Designing a minibinder for a MarR family regulator

This site poses a problem of mixed chemistry. Nonpolar side chains lie among charged groups and exposed backbone, across helices and their neighboring loops. A binder gains by shielding nonpolar surface from water, but pays for any polar group it buries without a partner. The target is a MarR family transcriptional regulator from Acidimicrobiia, and the binder is a helical miniprotein of 63 residues.

Target sequence: MTRTAVDLPPHRGSGPIDPSPGEPPERLTVKPWWDSRLALVGVRPDDPYVERFWLAIVGPSTVVLLRRFTRGLDEHPEGFRVGLLETSLALGLGRGTGRNAPISRTLARAETFGLMRRTGEHGLQVRTHLPVLSARQVRQLPPVLRRVHADWVRIHRTDRP

Starting design: QKFTFEEALDFLSEAGEKLGKSGKDYKEVRKAFRLFRRAAAEGDEKGIQEIVERIQKLYDEYQ

Predicted complex (target, then binder):
């Protein structure tokens, strides 16, 4: 539907005023965000590494959102469109979609950590592979997780002949 | 010649960015990257060298 009917000339009779449709529900165009180095040595968002370690950094809603979008991109490698409200409900984050809503804060957090980025008003790029945690991020983990992370690095980065 | 793992990684990363922008080689680059990850996980040093050589040939053709 079009804009609010403003500045229209008076009708001869009691003709209808064009209804002002609400804005359509917010939709995102989700596309892959490729980086060649991450594609070589990073981890897919659905890799157990992400749930094990990134979870402590960005929180559970961000991790689940990344997994959901990764599944969508597996099915639609060129990208797909999704409703913001639909996504919020699918993640159990409620019906709010304003700037302070949990889904909006989840998207903002993903962008803050460089795991997603906005591309225009309705575009969203999602990293196809995430970096392993930086040394600073690893230091933020509880001691047990720091040790588990060191073990992971040993196993997954030293299997060269 | 033979690449160390880090040299292969640096080369593939650089070549992949440049070839990926060409569009036509996009599928070849992604396939090579999948094969690289498998070869690296399996310790397949010969496989890594073959992947580097394949990408190097493509890279040389488009420069």
């Amino acid at each position: 539907m079009t804009r609010t009917a403003v500045d229209l000339p008076p009708h001869r009779g009691s003709g209808p005023i064009d209804p002002s449709p609400g804005e359509p529900p917010e939709r995102l165009t989700v596309k892959p965000w490729w980086d060649s180095r991450l594609a070589l040595v990073g981890v897919r968002p659905d890799d157990p590494y992400v749930e094990r370690f990134w979870l402590a950094i960005v929180g559970p809603s961000t991790v689940v959102l990344l997994r959901r979008f990764t599944r969508g991109l597996d099915e639609h490698p060129e990208g797909f469109r999704v409703g913001l409200l639909e996504t919020s409900l699918a993640l159990g984050l409620g019906r709010g979609t304003g700037r302070n809503a949990p889904i909006s804060r989840t998207l903002a957090r993903a962008e803050t950590f460089g795991l997603m980025r906005r591309t225009g008003e309705h575009g969203l790029q999602v990293r196809t592979h995430l970096p392993v945690l930086s040394a600073r991020q690893v230091r933020q983990l509880p001691p047990v997780l720091r040790r588990v992370h060191a073990d992971w690095v040993r196993i997954h980065r030293t299997d060269r002949p | 010649q033979k690449f160390t793992f880090e040299e292969a990684l640096d080369f593939l990363s650089e070549a992949g960015e440049k070839l990926g922008k060409s569009g036509k080689d996009y599928k070849e680059v992604r396939k090579a990257f999948r094969l690289f990850r498998r070869a690296a996980a399996e310790g397949d040093e010969k496989g890594i060298q073959e992947i580097v050589e394949r990408i190097q040939k493509l890279y040389d053709e488009y420069q």

All structures and binding outcomes here are computed, not measured. Each trial makes one or more swaps in the reference, meaning the best design so far. Swaps always refer to binder positions.

1. Q: In which direction does predicted binding move for the E17T, R37D variant?
A: Steeply downward. In the reference, binder Glu17 on helix 1 hydrogen bonds to target Ser36, while binder Arg37 on helix 2 hydrogen bonds to the backbone of target Ala39, Leu40 and Gly42. The variant cannot be placed reliably on the target. A short, negative aspartate cannot donate hydrogen bonds as arginine does, which is a plausible cause, although E17T may share the blame. The starting design remains the reference.

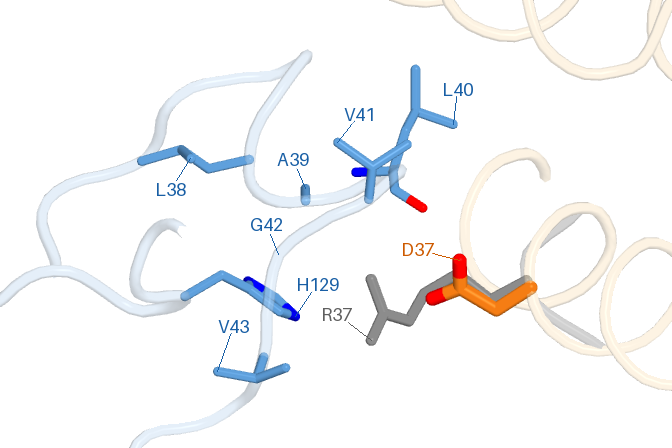
R37D laid onto the earlier design's pose near target Ala39, Leu40 and Gly42, with the old side chain gray, the new one orange and target residues blue. Dashes in these pictures mark polar contacts in a single prediction; the description keeps to bonds found in a majority of the models.

2. Q: Does the S13V, K27R variant outperform the reference at binding?
A: Yes, by a large predicted margin. Binder Val13 on helix 1 lies against target Arg37, as serine did, but offers more nonpolar surface. On helix 2, binder Lys27 had no lasting partner, whereas Arg27 rests on target Pro77 and forms a salt bridge with Glu78. The binder also shifts: its Tyr26 meets target Pro32 and Trp34, its Gly16 backbone bonds to target Ser36, and its Leu9 leaves target Arg37. This trial cannot divide the credit, and both swaps are carried forward.

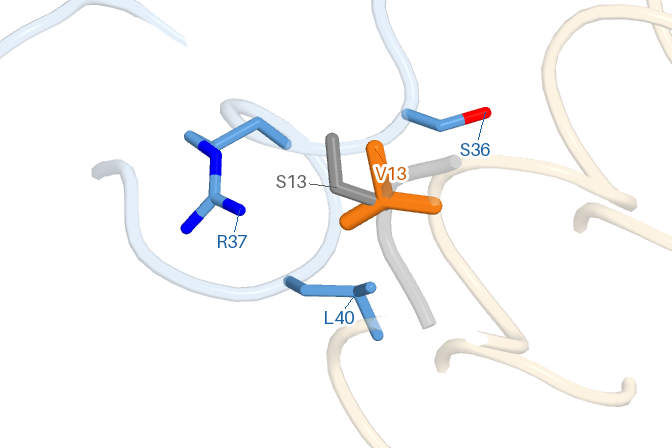
S13V with target Ser36, Arg37 and Leu40.

3. Q: Is the Y26M, V29L variant worse at binding than the reference?
A: Yes, it is predicted to be much worse. Both helix 2 positions still touch target Trp34, and binder Met26 keeps target Pro77, but the tyrosine's contact with target Pro32 is gone. The salt bridge to target Glu78 also disappears, although new hydrogen bonds form elsewhere. A flat ring may suit these prolines and the tryptophan better than a flexible chain, or the larger leucine may disturb the fit. Neither swap is kept.

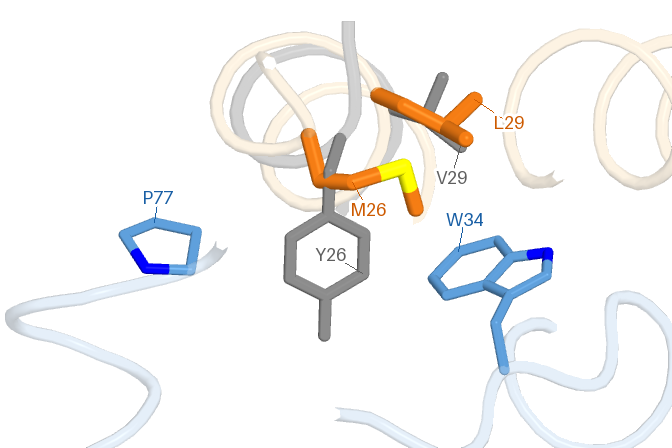
Y26M and V29L near target Trp34 and Pro77, with the old binder laid onto the new pose.

4. Q: Does V13H with F33Y raise, lower or preserve binding?
A: It lowers predicted binding sharply. In the reference, binder Val13 touches target Arg37, and binder Phe33 on helix 2 sits among target Trp34, Ser36, Ala39 and Leu40. No trustworthy complex emerges for the variant. Tyrosine may push a hydroxyl into a largely nonpolar space, or histidine may be too bulky at position 13. The reference stands.

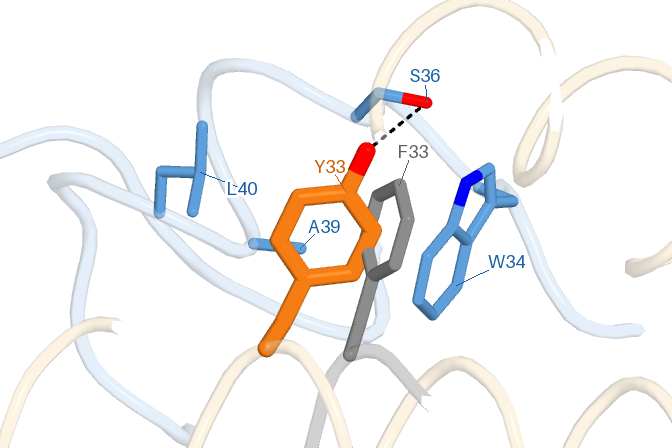
F33Y with target Trp34, Ser36, Ala39 and Leu40.

5. Q: Does L9E with D10A give the target a stronger partner than the reference?
A: No, a far weaker one in the model. On helix 1, binder Leu9 covers target Leu40 and Val41, while Glu9 reaches only Leu40. Binder Ala10 gives up the aspartate's salt bridge to target Arg37. Placing a charge on nonpolar surface and removing a charge pair could both be costly, and a new salt bridge from binder Arg30 to target Asp74 does not rescue the variant. Both swaps are dropped.

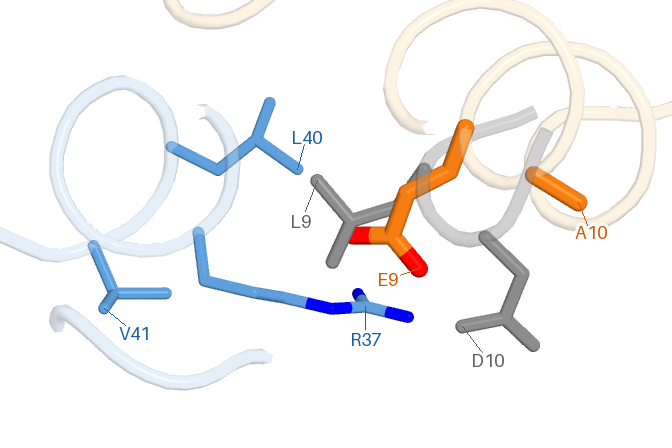
L9E and D10A with target Arg37, Leu40 and Val41.

6. Q: Which way, if any, does binding change for the F5L, L9F variant?
A: Downward, with a large predicted loss. In the reference, binder Phe5 touches target Pro161, and binder Leu9 covers target Leu40 and Val41. The variant settles in a different position, where both new helix 1 residues meet target Trp34 and Phe9 also meets target Pro32. Binder Val13 loses target Arg37. The loss may reflect this rearrangement more than either side chain alone, and the pair is not kept.

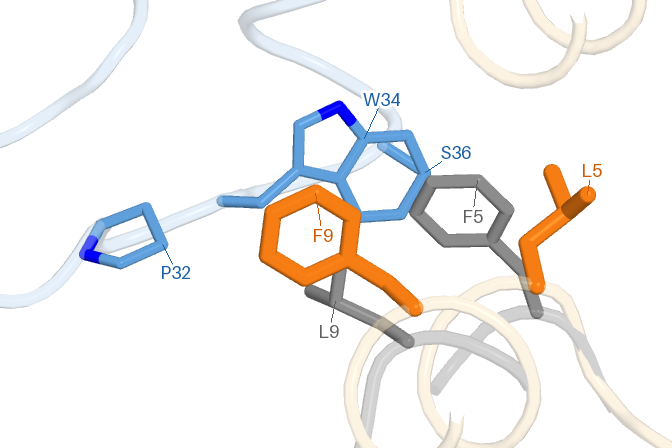
L9F and F5L near target Pro32, Trp34 and Ser36, with the old binder laid onto the new pose.

7. Q: Does the L9I, D10E, S22T, F33E variant outperform the reference?
A: No, its computed binding falls far short. It has no dependable bound arrangement, so only the old contacts can guide us. The first three swaps are chemically mild, and binder Ser22 has no regular target partner. F33E is the likeliest culprit, because it replaces a ring next to target Trp34, Ala39 and Leu40 with a carboxylate, but it is not tested alone. The reference is unchanged.

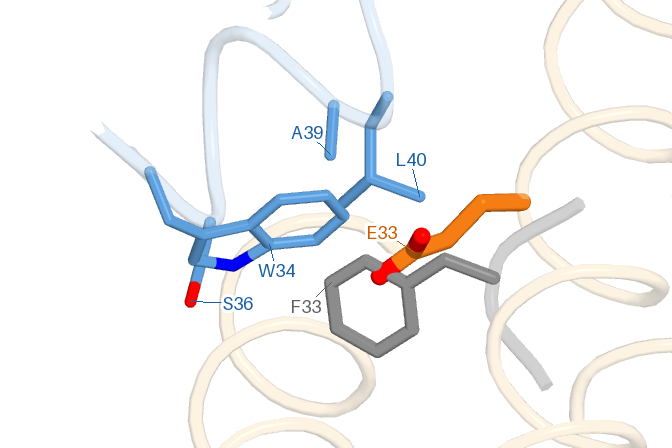
F33E with target Trp34, Ser36, Ala39 and Leu40.

8. Q: Is the R37M variant worse at binding than the reference?
A: Yes, far worse by prediction. Binder Arg37 lies along target Leu40 and Val41 while bonding to the backbone of target Ala39, Leu40 and Gly42. Methionine offers a long nonpolar chain but no hydrogen bond donors, and the variant finds no convincing placement. This single swap suggests that the arginine's polar tip anchors the binder, probably through backbone carbonyls where a target helix ends. The arginine stays.

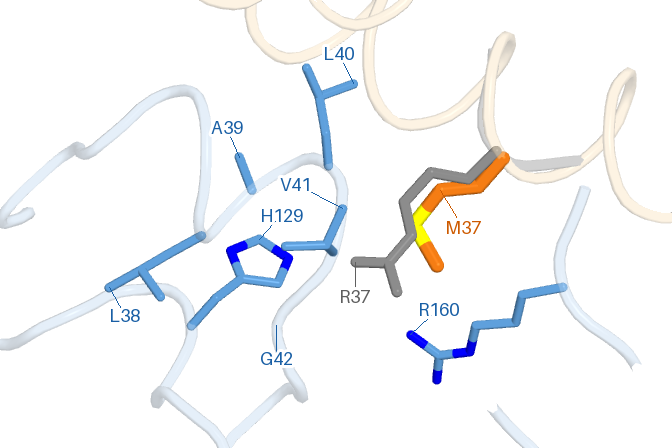
R37M laid onto the earlier design's pose near target Ala39, Leu40, Val41 and Gly42.

9. Q: Does E17R with S22I raise, lower or preserve binding?
A: It greatly lowers modelled binding. Binder Glu17 sits against target Ser36 with a backbone hydrogen bond, while binder Ser22 makes no persistent contact. Arginine might seem a good match for nearby target Asp35, yet the variant's position on the target becomes uncertain. Its bulk may hinder the close approach to target Ser36, though an effect of S22I cannot be excluded. Neither swap is retained.

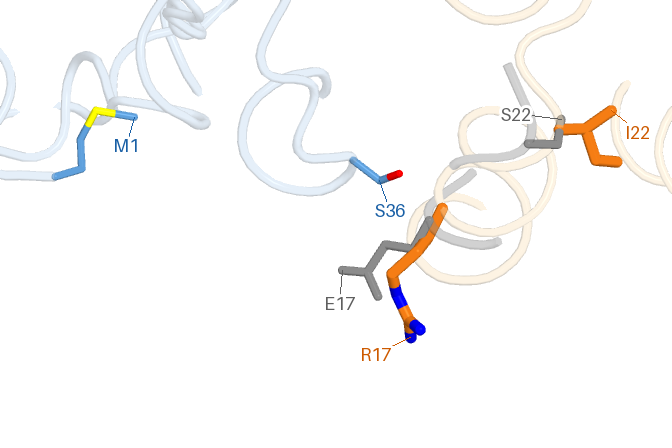
E17R and S22I with target Met1 and Ser36.

10. Q: Does L9F alone give the target a stronger partner than the reference?
A: Yes, it is predicted to be a stronger one. Binder Phe9 covers target Leu40 and Val41 just as leucine did, and its broader ring probably covers them more fully. Elsewhere, the binder's Gly16 backbone gains a bond to target Trp34, and its Val13 loses target Arg37. The same swap was part of the losing pair in trial 6, so a combination can hide a useful change. L9F joins the reference.

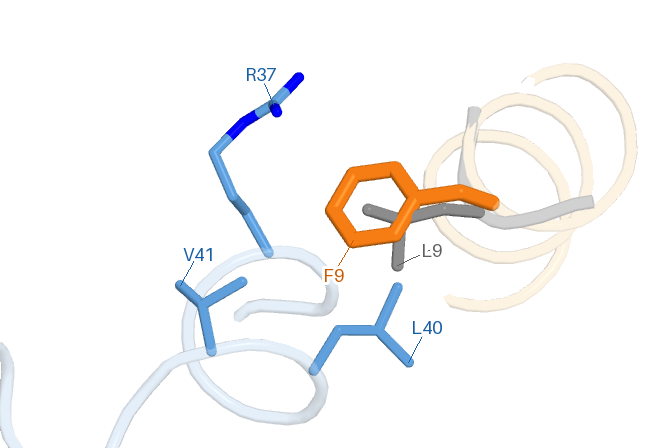
L9F with target Arg37, Leu40 and Val41.

11. Q: In which direction does R27K move binding?
A: Downward, and the predicted drop is large. Binder Lys27 still rests on target Pro77, but the arginine's salt bridge to target Glu78 is missing. Equal charge does not ensure equal geometry, and arginine's longer reach and broader tip may explain the difference between these two residues. Binder Arg27 is retained.

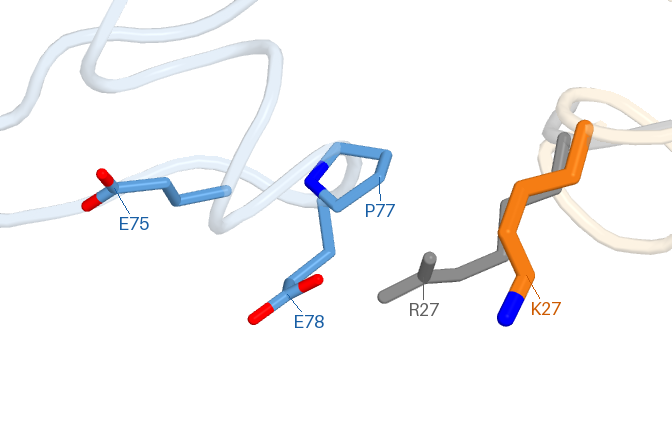
R27K with target Glu75, Pro77 and Glu78.

12. Q: Does the R37V variant outperform the reference at binding?
A: No, it is expected to underperform badly. Valine is short and has no side chain donors to replace the arginine's bonds to the backbone of target Ala39, Leu40 and Gly42. As with methionine, no reliable complex is found, which strengthens the inference that nonpolar contact is not enough here. The swap is discarded.

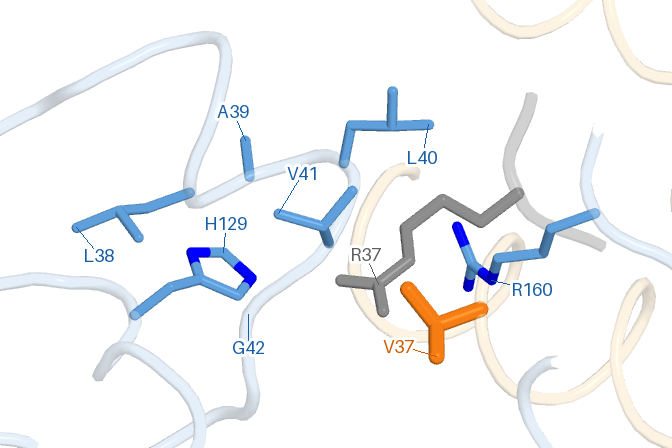
R37V with target Ala39, Leu40, Val41 and Gly42.

13. Q: Is the G16P, E17G, G23A, R37L variant worse at binding than the reference?
A: Yes, very much worse in the model. In the reference, binder Gly16 makes backbone bonds to target Trp34 and Ser36, binder Glu17 also bonds to that serine, and binder Gly23 lies in a loop with no steady partner. The variant has no well-defined placement. Proline and glycine can both destabilize a helix, and leucine removes the donors at position 37, so several causes are plausible. None of the swaps is kept.

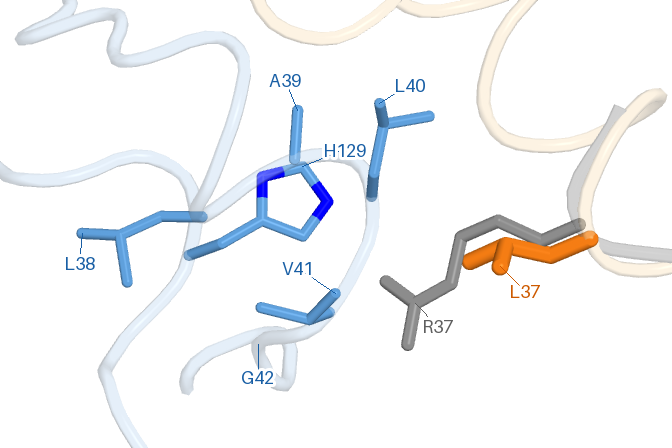
R37L laid onto the earlier design's pose near target Ala39, Leu40 and Gly42.

14. Q: Do K2H, E6R, E17D and G20A together raise, lower or preserve binding?
A: They raise predicted binding. Binder Asp17 keeps the backbone bond to target Ser36 and adds further hydrogen bonding to that residue, despite remaining near the like charge of target Asp35. Binder Ala20 sets a methyl group against target Trp34, which glycine only grazed. Binder Val13 regains target Arg37, while binder Gly16 loses its backbone bonds to the target. Positions 2 and 6 have no stable target contact before or after, so positions 17 and 20 are the likelier contributors, though neither is isolated. All four swaps are carried forward.

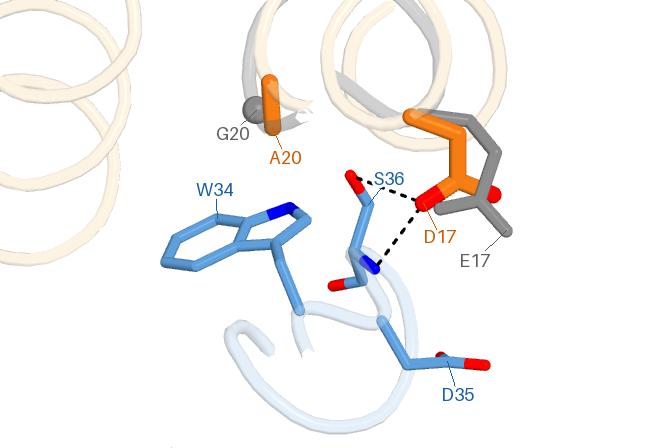
E17D and G20A with target Trp34, Asp35 and Ser36.

15. Q: Does F5Y with F33L give the target a stronger partner than the reference?
A: No, a roughly equivalent one by prediction. Binder Tyr5 keeps target Pro161 and adds Arg160. Binder Leu33 loses target Ala39 but still meets Trp34, Ser36 and Leu40. Position 33 apparently need not be aromatic, although a gain at one site could be masking a loss at the other. The reference stays as it is.

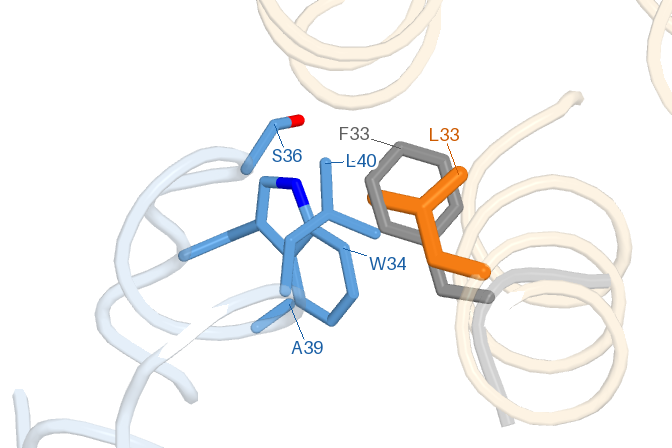
F33L with target Trp34, Ser36, Ala39 and Leu40.

16. Q: Which way, if any, does binding change for the V29Y, R30K, F33I, A40I variant?
A: Far downward, as computed. Along binder helix 2, Tyr29 keeps target Trp34, Lys30 loses target Pro77, Ile33 loses target Trp34 and Ser36, and Ile40 newly reaches target Pro161. Binder Ala20 also parts from target Trp34, and binder Asp17 loses its bond to the backbone of target Ser36. A looser fit around the tryptophan may explain the result, but no single swap can be blamed. All are dropped.

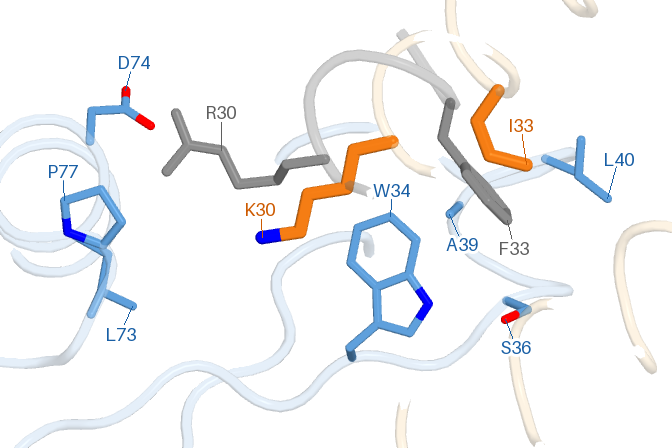
F33I and R30K with target Trp34, Ser36, Ala39, Leu40 and Pro77.

17. Q: Does the F5L variant outperform the reference at binding?
A: No, the two are predicted to perform alike. Binder Phe5 touches target Pro161 at the end of the chain, whereas Leu5 has no consistent partner, so that contact seems to contribute little. This variant contains the same Leu5 and Phe9 that fared poorly in trial 6. The surrounding sequence now differs, but the contacts do not explain the contrast. Phe5 remains.

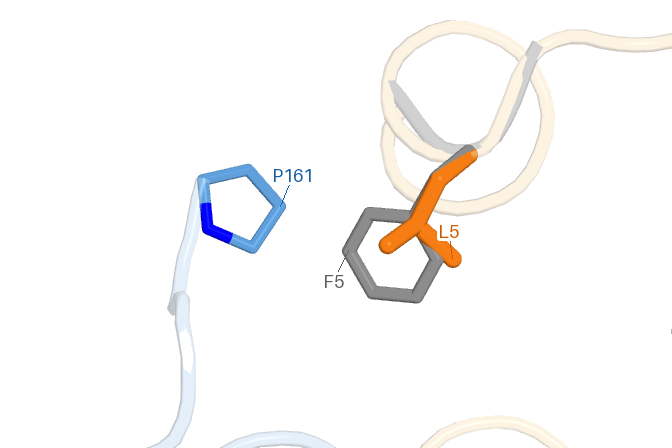
F5L with target Pro161.

18. Q: Is the R27T variant worse at binding than the reference?
A: No, their modelled binding is comparable. Binder Thr27 only brushes target Pro77 and has no salt bridge to target Glu78. That bridge therefore appears dispensable in this reference, and its loss cannot be a general explanation for the drop with lysine in trial 11. The contacts leave open why threonine is tolerated. The reference keeps Arg27.

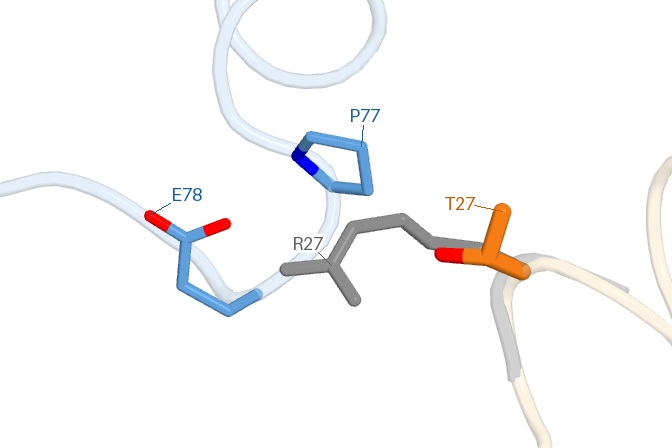
R27T with target Pro77 and Glu78.

The best design overall comes from trial 14. It carries K2H, E6R, L9F, S13V, E17D, G20A and K27R, has a confidently modelled interface, and is predicted to bind far better than the starting design.

Final design: QHFTFREAFDFLVEAGDKLAKSGKDYREVRKAFRLFRRAAAEGDEKGIQEIVERIQKLYDEYQ

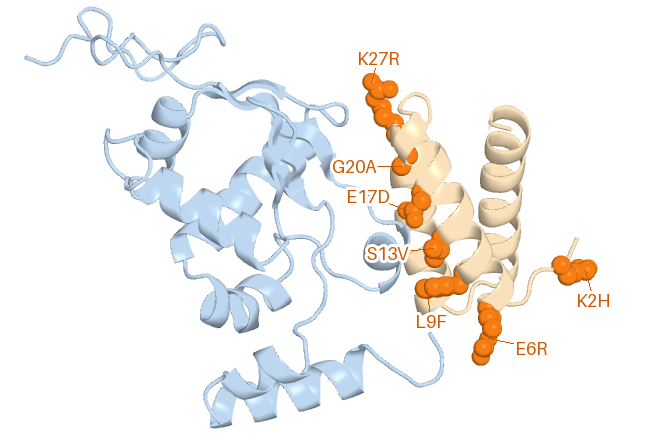
The whole final complex, with the target pale blue, the binder pale orange and side chains that differ from the start as orange spheres.

The predictions most clearly favor arginine at binder position 37, where it bonds to the backbone of target Ala39, Leu40 and Gly42. They also favor nonpolar cover for target Leu40 and its neighbors, supplied by binder Phe9, Phe33 and Phe36. Phenylalanine beats leucine at position 9, while leucine appears acceptable at 33, at least alongside F5Y.

Around target Trp34, the favored design places binder Ala20, Tyr26, Val29 and Arg30. Binder Asp17 bonds to target Ser36, and binder Val13 lies against target Arg37. These preferences rest on combined swaps and are less certain. Binder position 5 looks permissive, and at position 27 arginine is favored over lysine, although threonine does about as well in the final design.

The predictions argue against replacing binder Arg37. More tentatively, they discourage charge at binder positions 9 and 33, tyrosine or isoleucine at 33, arginine at 17, and helix-breaking swaps where helix 1 meets target Ser36.